# Designing a minibinder for a Eubacteriales glycosyl transferase

An arginine, flanked by a lysine and another arginine, is the most distinctive residue of this site on a glycosyl transferase from Eubacteriales. The binder is a 90-residue minibinder. All structures and binding effects here are computed, and none comes from experiment.

Target sequence, possibly one domain of the protein: MQIKLFHKSQKELANAINTVIDQYYNDEIDEVVLKRLIFSLVKNNESKVFKDKNFTTIIKQRCGKRRLELLEKIIINEDRRCDQ

Starting binder: SEMRAVEDMQFSLQSSIDEYLKSPTLRKLQSLISDYKYINRKLEALERKFPGNREVIHLGLFLNDLEPQIYQSKGEYEESEGITHIESLN

The predicted pose of the binder on its target:
Amino acid sequence: MQIKLFHKSQKELANAINTVIDQYYNDEIDEVVLKRLIFSLVKNNESKVFKDKNFTTIIKQRCGKRRLELLEKIIINEDRRCDQ
Amino acid sequence: SEMRAVEDMQFSLQSSIDEYLKSPTLRKLQSLISDYKYINRKLEALERKFPGNREVIHLGLFLNDLEPQIYQSKGEYEESEGITHIESLN
């Protein structure tokens, strides 16, 4: 699956994140692909995703509660090695 | 079924959003927020009762699609009326 890695706006970024998450829940991509795409989107657009260790308001509002929870779990899972 | 009940409420909320957009009022906006909170509480119960259920997951995605519409409506209303505090969706 080919995605645009750099997004000019938080709205476009949120749409890309939501698309990837929806593809995962529709069994179009697996967890490995989901994580890879999410990490690429976040890494290449970090300032649009985070403000002071929190998701930006636009990302929170546009992703919505449940998609944001999955996004958060993916990001936290990357750090889970320190807790195990 | 409980899942159909949540789905019906979501369709009703979508209709209420559409109606609000045609003729915005503070009362209608407050109702959208209240209805959203109620539906979300019901859906959270289903998620606990049926963890990982595909139908429940898709109900969650549907509610997620309504959420930005309510946030946008709230922000636009606050700006146009000069109001700085309307009840949050949380």
């Amino acid at each position: 699956m080919q995605i645009k890695l750099f997004h000019k706006s938080q709205k476009e970024l949120a749409n890309a994140i939501n698309t990837v998450i929806d593809q995962y829940y529709n069994d179009e991509i697996d967890e490995v692909v989901l994580k890879r795409l999410i990490f690429s989107l976040v890494k290449n657009n970090e300032s649009k995703v985070f403000k002071d260790k929190n998701f930006t308001t636009i990302i929170k509002q546009r992703c919505g509660k449940r998609r944001l929870e999955l996004l958060e779990k993916i990001i936290i899972n990357e750090d889970r090695r320190c807790d195990q | 079924s409980e899942m159909r009940a949540v789905e019906d409420m979501q369709f009703s909320l979508q209709s209420s959003i559409d109606e609000y957009l045609k003729s915005p009022t503070l009362r209608k906006l407050q109702s959208l927020i209240s209805d959203y909170k109620y539906i979300n509480r019901k859906l959270e119960a289903l998620e606990r009762k049926f963890p990982g259920n595909r139908e429940v997951i898709h109900l969650g995605l549907f509610l997620n699609d309504l959420e930005p519409q309510i946030y946008q409506s709230k922000g636009e209303y606050e700006e146009s009326e000069g109001i700085t505090h309307i009840e949050s969706l949380n």

The arginine is the target's R66, in a positively charged run with K65 and R67 at the start of a helix. Target Q61, R62 and G64 lead into this run, and Y25 lies on a neighbouring helix. The binder meets these residues with its second and third helices. Each trial makes substitutions in the current lead, the best design so far, and is compared with it.

## Trial 1: H58->N

Binder H58, on helix 3, only grazes target Y25 and N26. With asparagine there, the design is expected to be a much weaker binder, and the starting design remains the lead. No reliable complex emerges, and the histidine's faint contacts do not explain so large an effect.

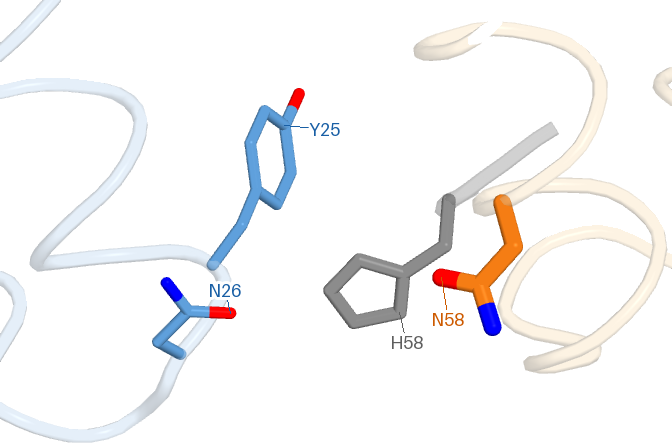
H58->N beside target Y25 and N26, with the old side chain gray, the new one orange and target residues blue. Dashes in these pictures mark polar contacts in a single prediction; the description keeps to bonds found in a majority of the models.

## Trial 2: L43->V and E67->D

Binder L43, on helix 2, rests against target R66, while E67, on helix 3, lies against G64 and hydrogen-bonds to the K65 backbone. The variant is expected to be a far weaker binder and is dropped. V43 hardly reaches R66, D67 has no lasting contact, and binder N64 lets go of target R67. Both new side chains are shorter, so lost reach is a plausible cause, though either could be responsible.

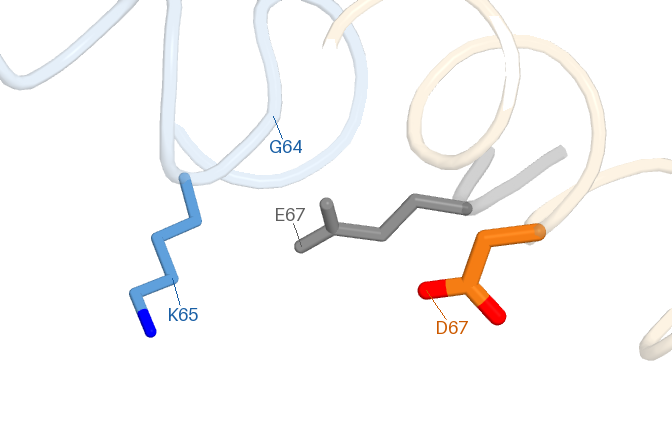
E67->D with target G64 and K65.

## Trial 3: N64->D and G75->N

Binder N64, on helix 3, nestles against target G64, R66 and R67 and hydrogen-bonds to the backbone of both arginines. G75, farther along, makes no regular contact. This design is expected to be a stronger binder, and it becomes the current lead.

D64 keeps those contacts, adding a hydrogen bond to the K65 backbone and a salt bridge with R67, although binder P68 slips off target R62. Backbone NH groups at the start of a helix lack their usual partners, and a carboxylate suits them well. Since N75 stays clear of the target, aspartate is the likelier contributor, but the pair is not separated.

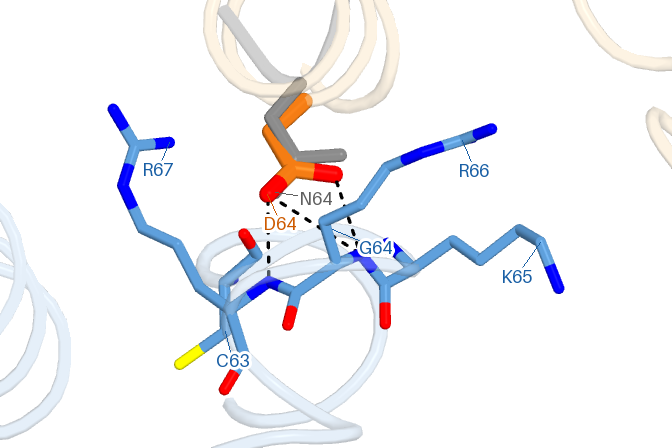
N64->D with target C63 through R67.

## Trial 4: D64->Y

Binder D64 holds the target backbone from K65 to R67 and pairs with the charge of R67. Tyrosine is expected to give a much weaker binder, so aspartate stays. The complex cannot be modelled with confidence. Presumably the ring cannot replace a compact carboxylate's hydrogen bonds.

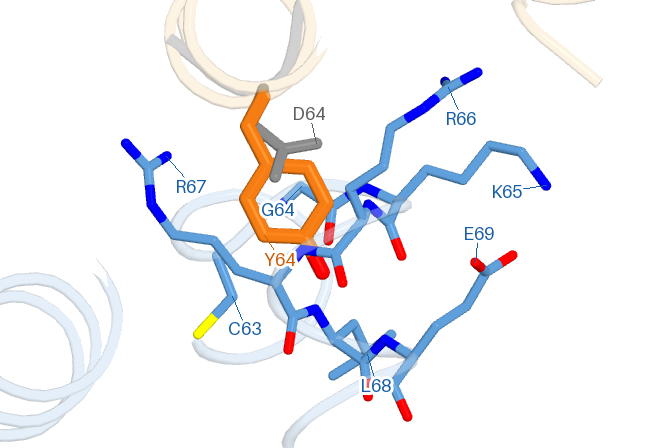
D64->Y, laid onto the earlier design's pose, with target C63 through E69.

## Trial 5: I57->F

Binder I57, on helix 3, sits against target Y25. The phenylalanine variant is expected to be a far weaker binder and is set aside. It finds no dependable pose. Aromatic rings often pair well, but this one may be too bulky or rigid for the space.

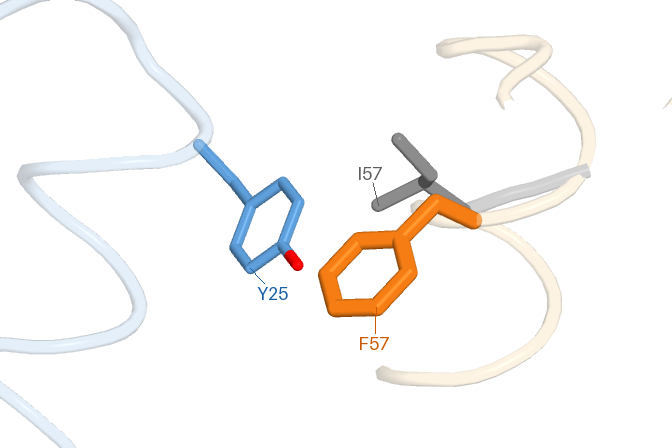
I57->F next to target Y25.

## Trial 6: L61->V

Binder L61, one turn along, touches both target Y25 and R67. A much weaker binder is expected with valine, and leucine is retained. V61 still meets both residues, but binder D64 shifts toward K65 and R66, losing its packing and backbone bond with R67, and L43 leaves R66. Leucine's length may set the spacing that its neighbours need.

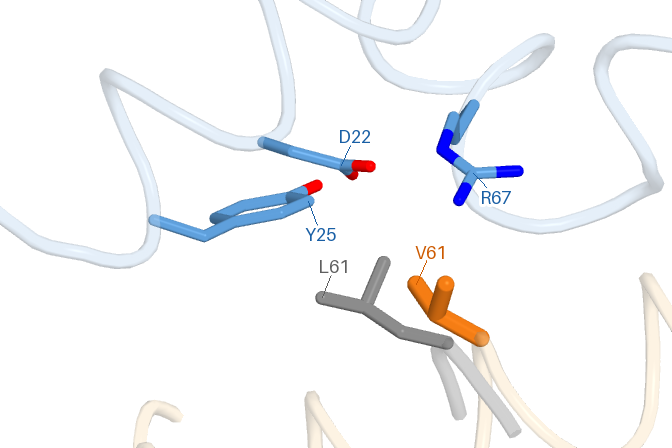
L61->V with target D22, Y25 and R67.

## Trial 7: E47->I

Binder E47, on helix 2, forms a salt bridge with target R66. The variant is expected to be a much weaker binder, leaving the lead unchanged. I47 leans on R66 but cannot balance its charge, and binder E67 loses its packing on G64. In this lead, the likely cost is leaving R66 without an acidic partner.

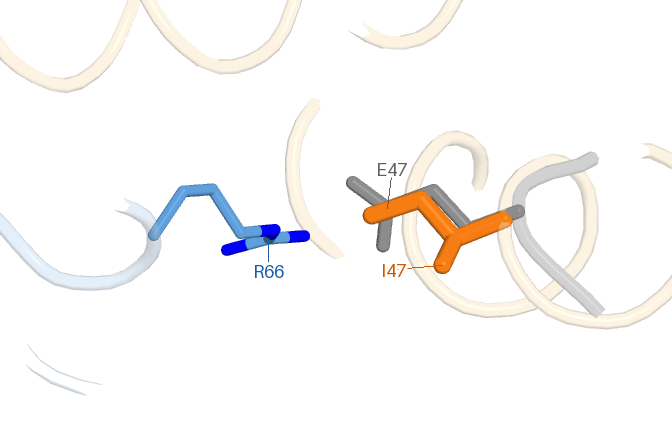
E47->I beside target R66.

## Trial 8: D64->W

Tryptophan replaces binder D64, the residue bonded to the backbone of target K65, R66 and R67. This design is expected to be a far weaker binder and is discarded. As with tyrosine, no trustworthy pose results, probably because a large ring crowds the site and removes the carboxylate.

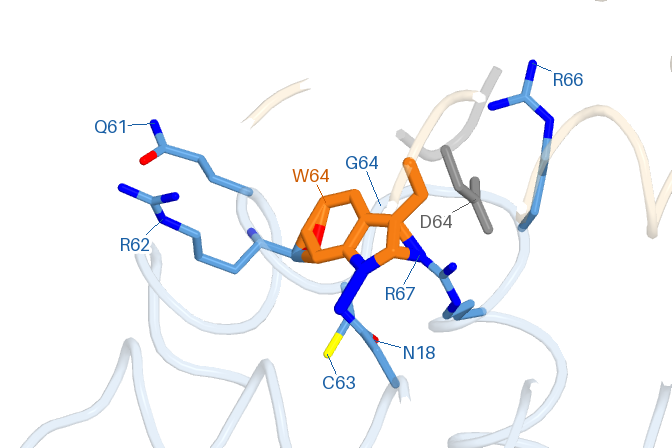
D64->W with target N18, Q61 through G64, R66 and R67.

## Trial 9: L43->Y and E67->D

Binder L43 touches target R66, and E67 contacts G64 and the K65 backbone. Together the substitutions are expected to make a much weaker binder, and neither is kept. The binder's placement becomes uncertain. E67->D is shared with trial 2, which makes it a suspect, but valine and tyrosine could each be a poor fit at 43.

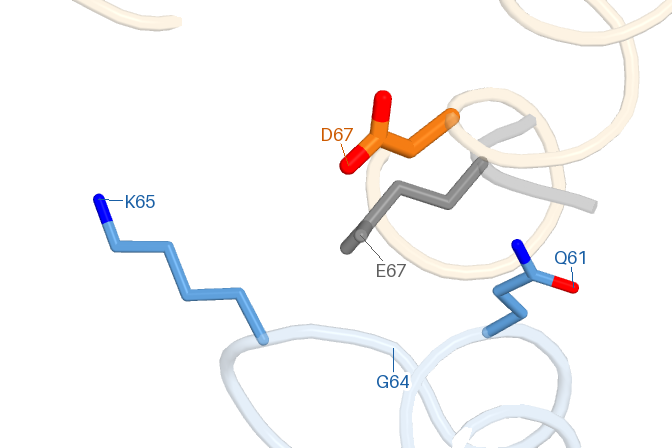
E67->D with target Q61, G64 and K65.

## Trial 10: E44->W and I57->L

Binder E44, on helix 2, lies against target K65 in a salt bridge, and I57 touches Y25. The variant is expected to be a comparable binder, so the current lead stands.

L57 keeps the Y25 contact, suggesting that an aliphatic side chain of this size fits. W44 merely brushes R66, while K65 gains a salt bridge from binder E67 and a hydrogen bond from N90. These may offset the lost E44 pairing, along with the loss of binder L43's contact with R66 and R54's salt bridge to target D27.

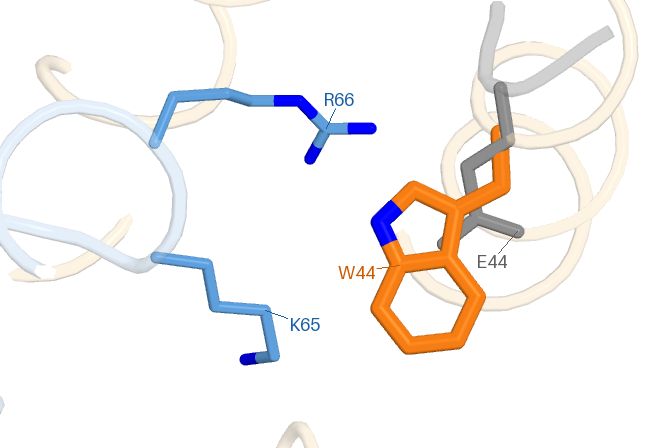
E44->W near target K65 and R66.

## Trial 11: E47->D

Aspartate shortens binder E47, the salt-bridge partner of target R66, while preserving its charge. The result is expected to be a much weaker binder, and glutamate remains. D47 makes no persistent contact, despite which binder H58 gains a hydrogen bond to target N26. As with isoleucine, R66 loses its partner, here apparently because the acid cannot reach it.

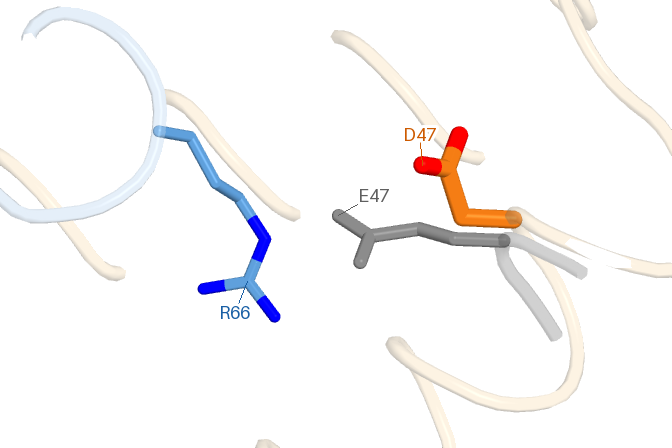
E47->D beside target R66.

## Trial 12: D64->V

Valine takes the place of binder D64 against the target's K65 to R67 backbone. A far weaker binder is expected, and the substitution is rejected. No convincing complex forms in the model. Valine is small, so bulk alone is unlikely to explain the results at 64. All three replacements lack aspartate's charge and compact hydrogen-bond acceptors.

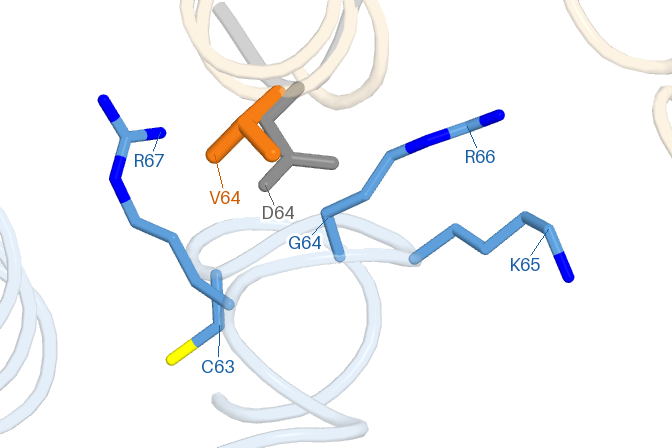
D64->V, laid onto the earlier design's pose, with target C63 through R67.

## Trial 13: N40->D

Binder N40, on helix 2, hydrogen-bonds to target R66. With aspartate, the design is expected to be a much stronger binder and becomes the current lead.

D40 rests against K65 and forms salt bridges with both K65 and R66. Elsewhere, binder N75 gains a hydrogen bond to target Q61, and D64 loses its salt bridge with R67. The gain belongs to this one substitution, and it probably comes from placing a negative charge between adjacent positive ones with almost no change in shape.

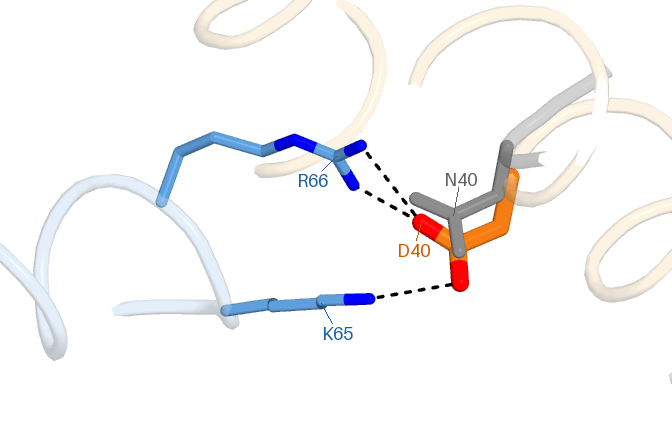
N40->D with target K65 and R66.

## Trial 14: Y36->A and N75->S

Binder Y36, on helix 2, skims target K65, and N75 hydrogen-bonds to Q61. This pair is expected to yield a weaker binder and is not carried forward. Neither smaller residue keeps in touch with the target, and binder E67 comes off G64, though D64 regains its R67 salt bridge. The lost Q61 bond may matter, but so may the missing tyrosine.

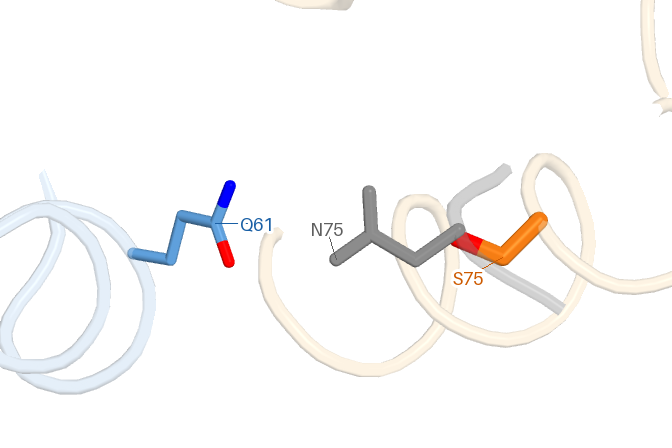
N75->S near target Q61.

## Trial 15: P68->A

Binder P68, within helix 3, makes only glancing contact with target Q61 and R62. The alanine variant is expected to be a stronger binder and takes over as the current lead. A68 settles against R62, and D64 recovers its R67 salt bridge, while D40 stops packing on K65 but keeps its charge pairing. Proline lacks the backbone NH that a helix uses for hydrogen bonding, so alanine may let this stretch sit more regularly against the target.

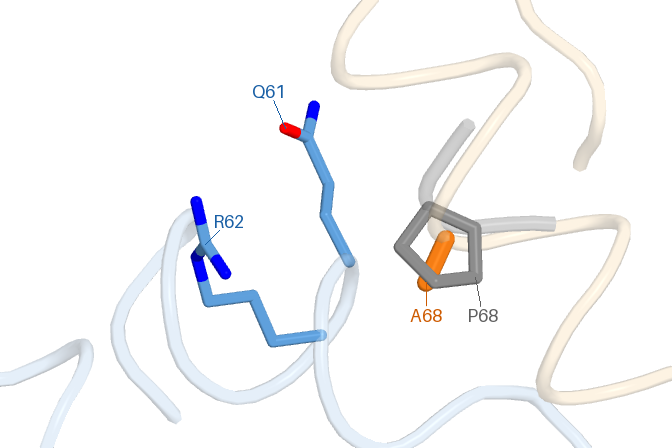
P68->A with target Q61 and R62.

## Trial 16: E47->K

Lysine reverses the charge of binder E47, which pairs with target R66. The design is expected to be a binder of about the same strength, and the lead is unchanged.

K47 sits near the like charge of R66 but forms a salt bridge with target E69. Binder E44 picks up R66, at the price of approaching E69. Unlike the lead in trials 7 and 11, this one also has D40 paired with R66, which may explain why E47 can now be spared.

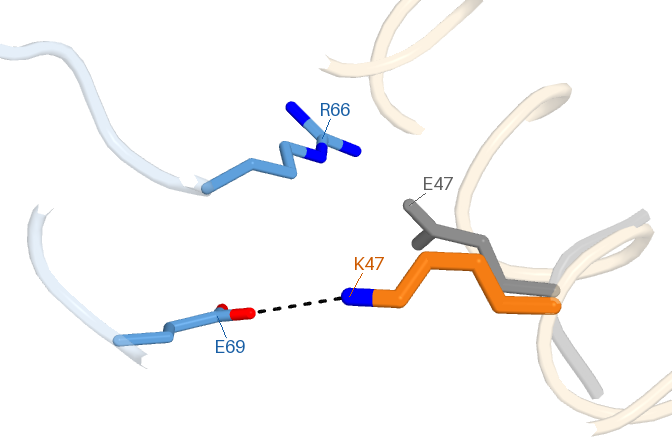
E47->K with target R66 and E69.

## Trial 17: L43->I and E47->N

Binder L43 rests on target R66, and E47 pairs with its charge. The variant is expected to be an equally strong binder, more or less, and is not adopted. I43 preserves the packing, N47 has no stable contact, and binder E44 again bridges to R66 while nearing target E69. This supports the inference that other acids can cover for E47.

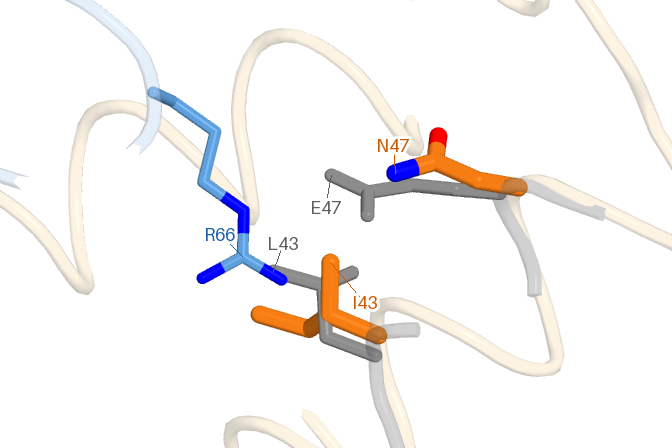
L43->I and E47->N around target R66.

## The final design

The best design is the lead from trial 15, carrying N40->D, N64->D, P68->A and G75->N. Its interface is predicted with confidence, and it is expected to be a much stronger binder than the start.

Final binder: SEMRAVEDMQFSLQSSIDEYLKSPTLRKLQSLISDYKYIDRKLEALERKFPGNREVIHLGLFLDDLEAQIYQSKNEYEESEGITHIESLN

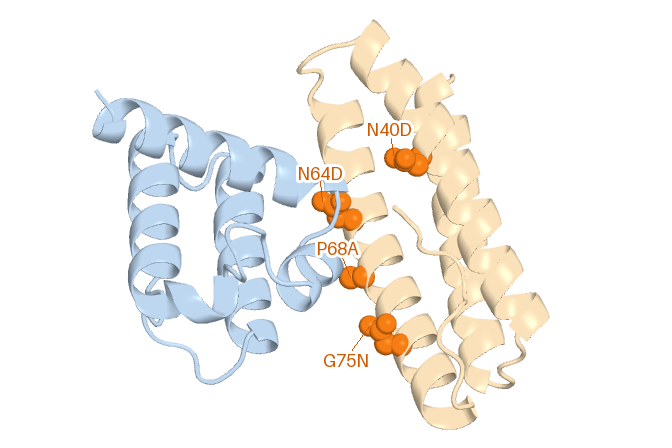
The whole final complex, with the target pale blue, the binder pale orange and side chains that differ from the start as orange spheres.

## What this target wants from a binder

Above all, the predictions favor well-placed acids around target K65, R66 and R67. Aspartate at binder position 40 pairs with K65 and R66, and aspartate at 64 holds the backbone of the whole run. Binder E44, E47, D65 and E67 complete this network. Glutamate at 47 appears important without D40 and replaceable with it.

They also favor medium-sized aliphatic side chains: leucine at 61 against target Y25 and R67, isoleucine or leucine at 57 against Y25, and either at 43 against R66, although the alternatives were tried only in pairs. Alanine is preferred to proline at 68, beside target R62. At the edges, binder R54 meets target Y25 and D27, while Y71 and N75 meet Q61.

The predictions argue against aromatic or hydrophobic residues at 64, phenylalanine at 57, valine at 61 and, for unclear reasons, asparagine at 58. Shortening E67 and trimming Y36 and N75 also look unfavorable, though none was tested alone.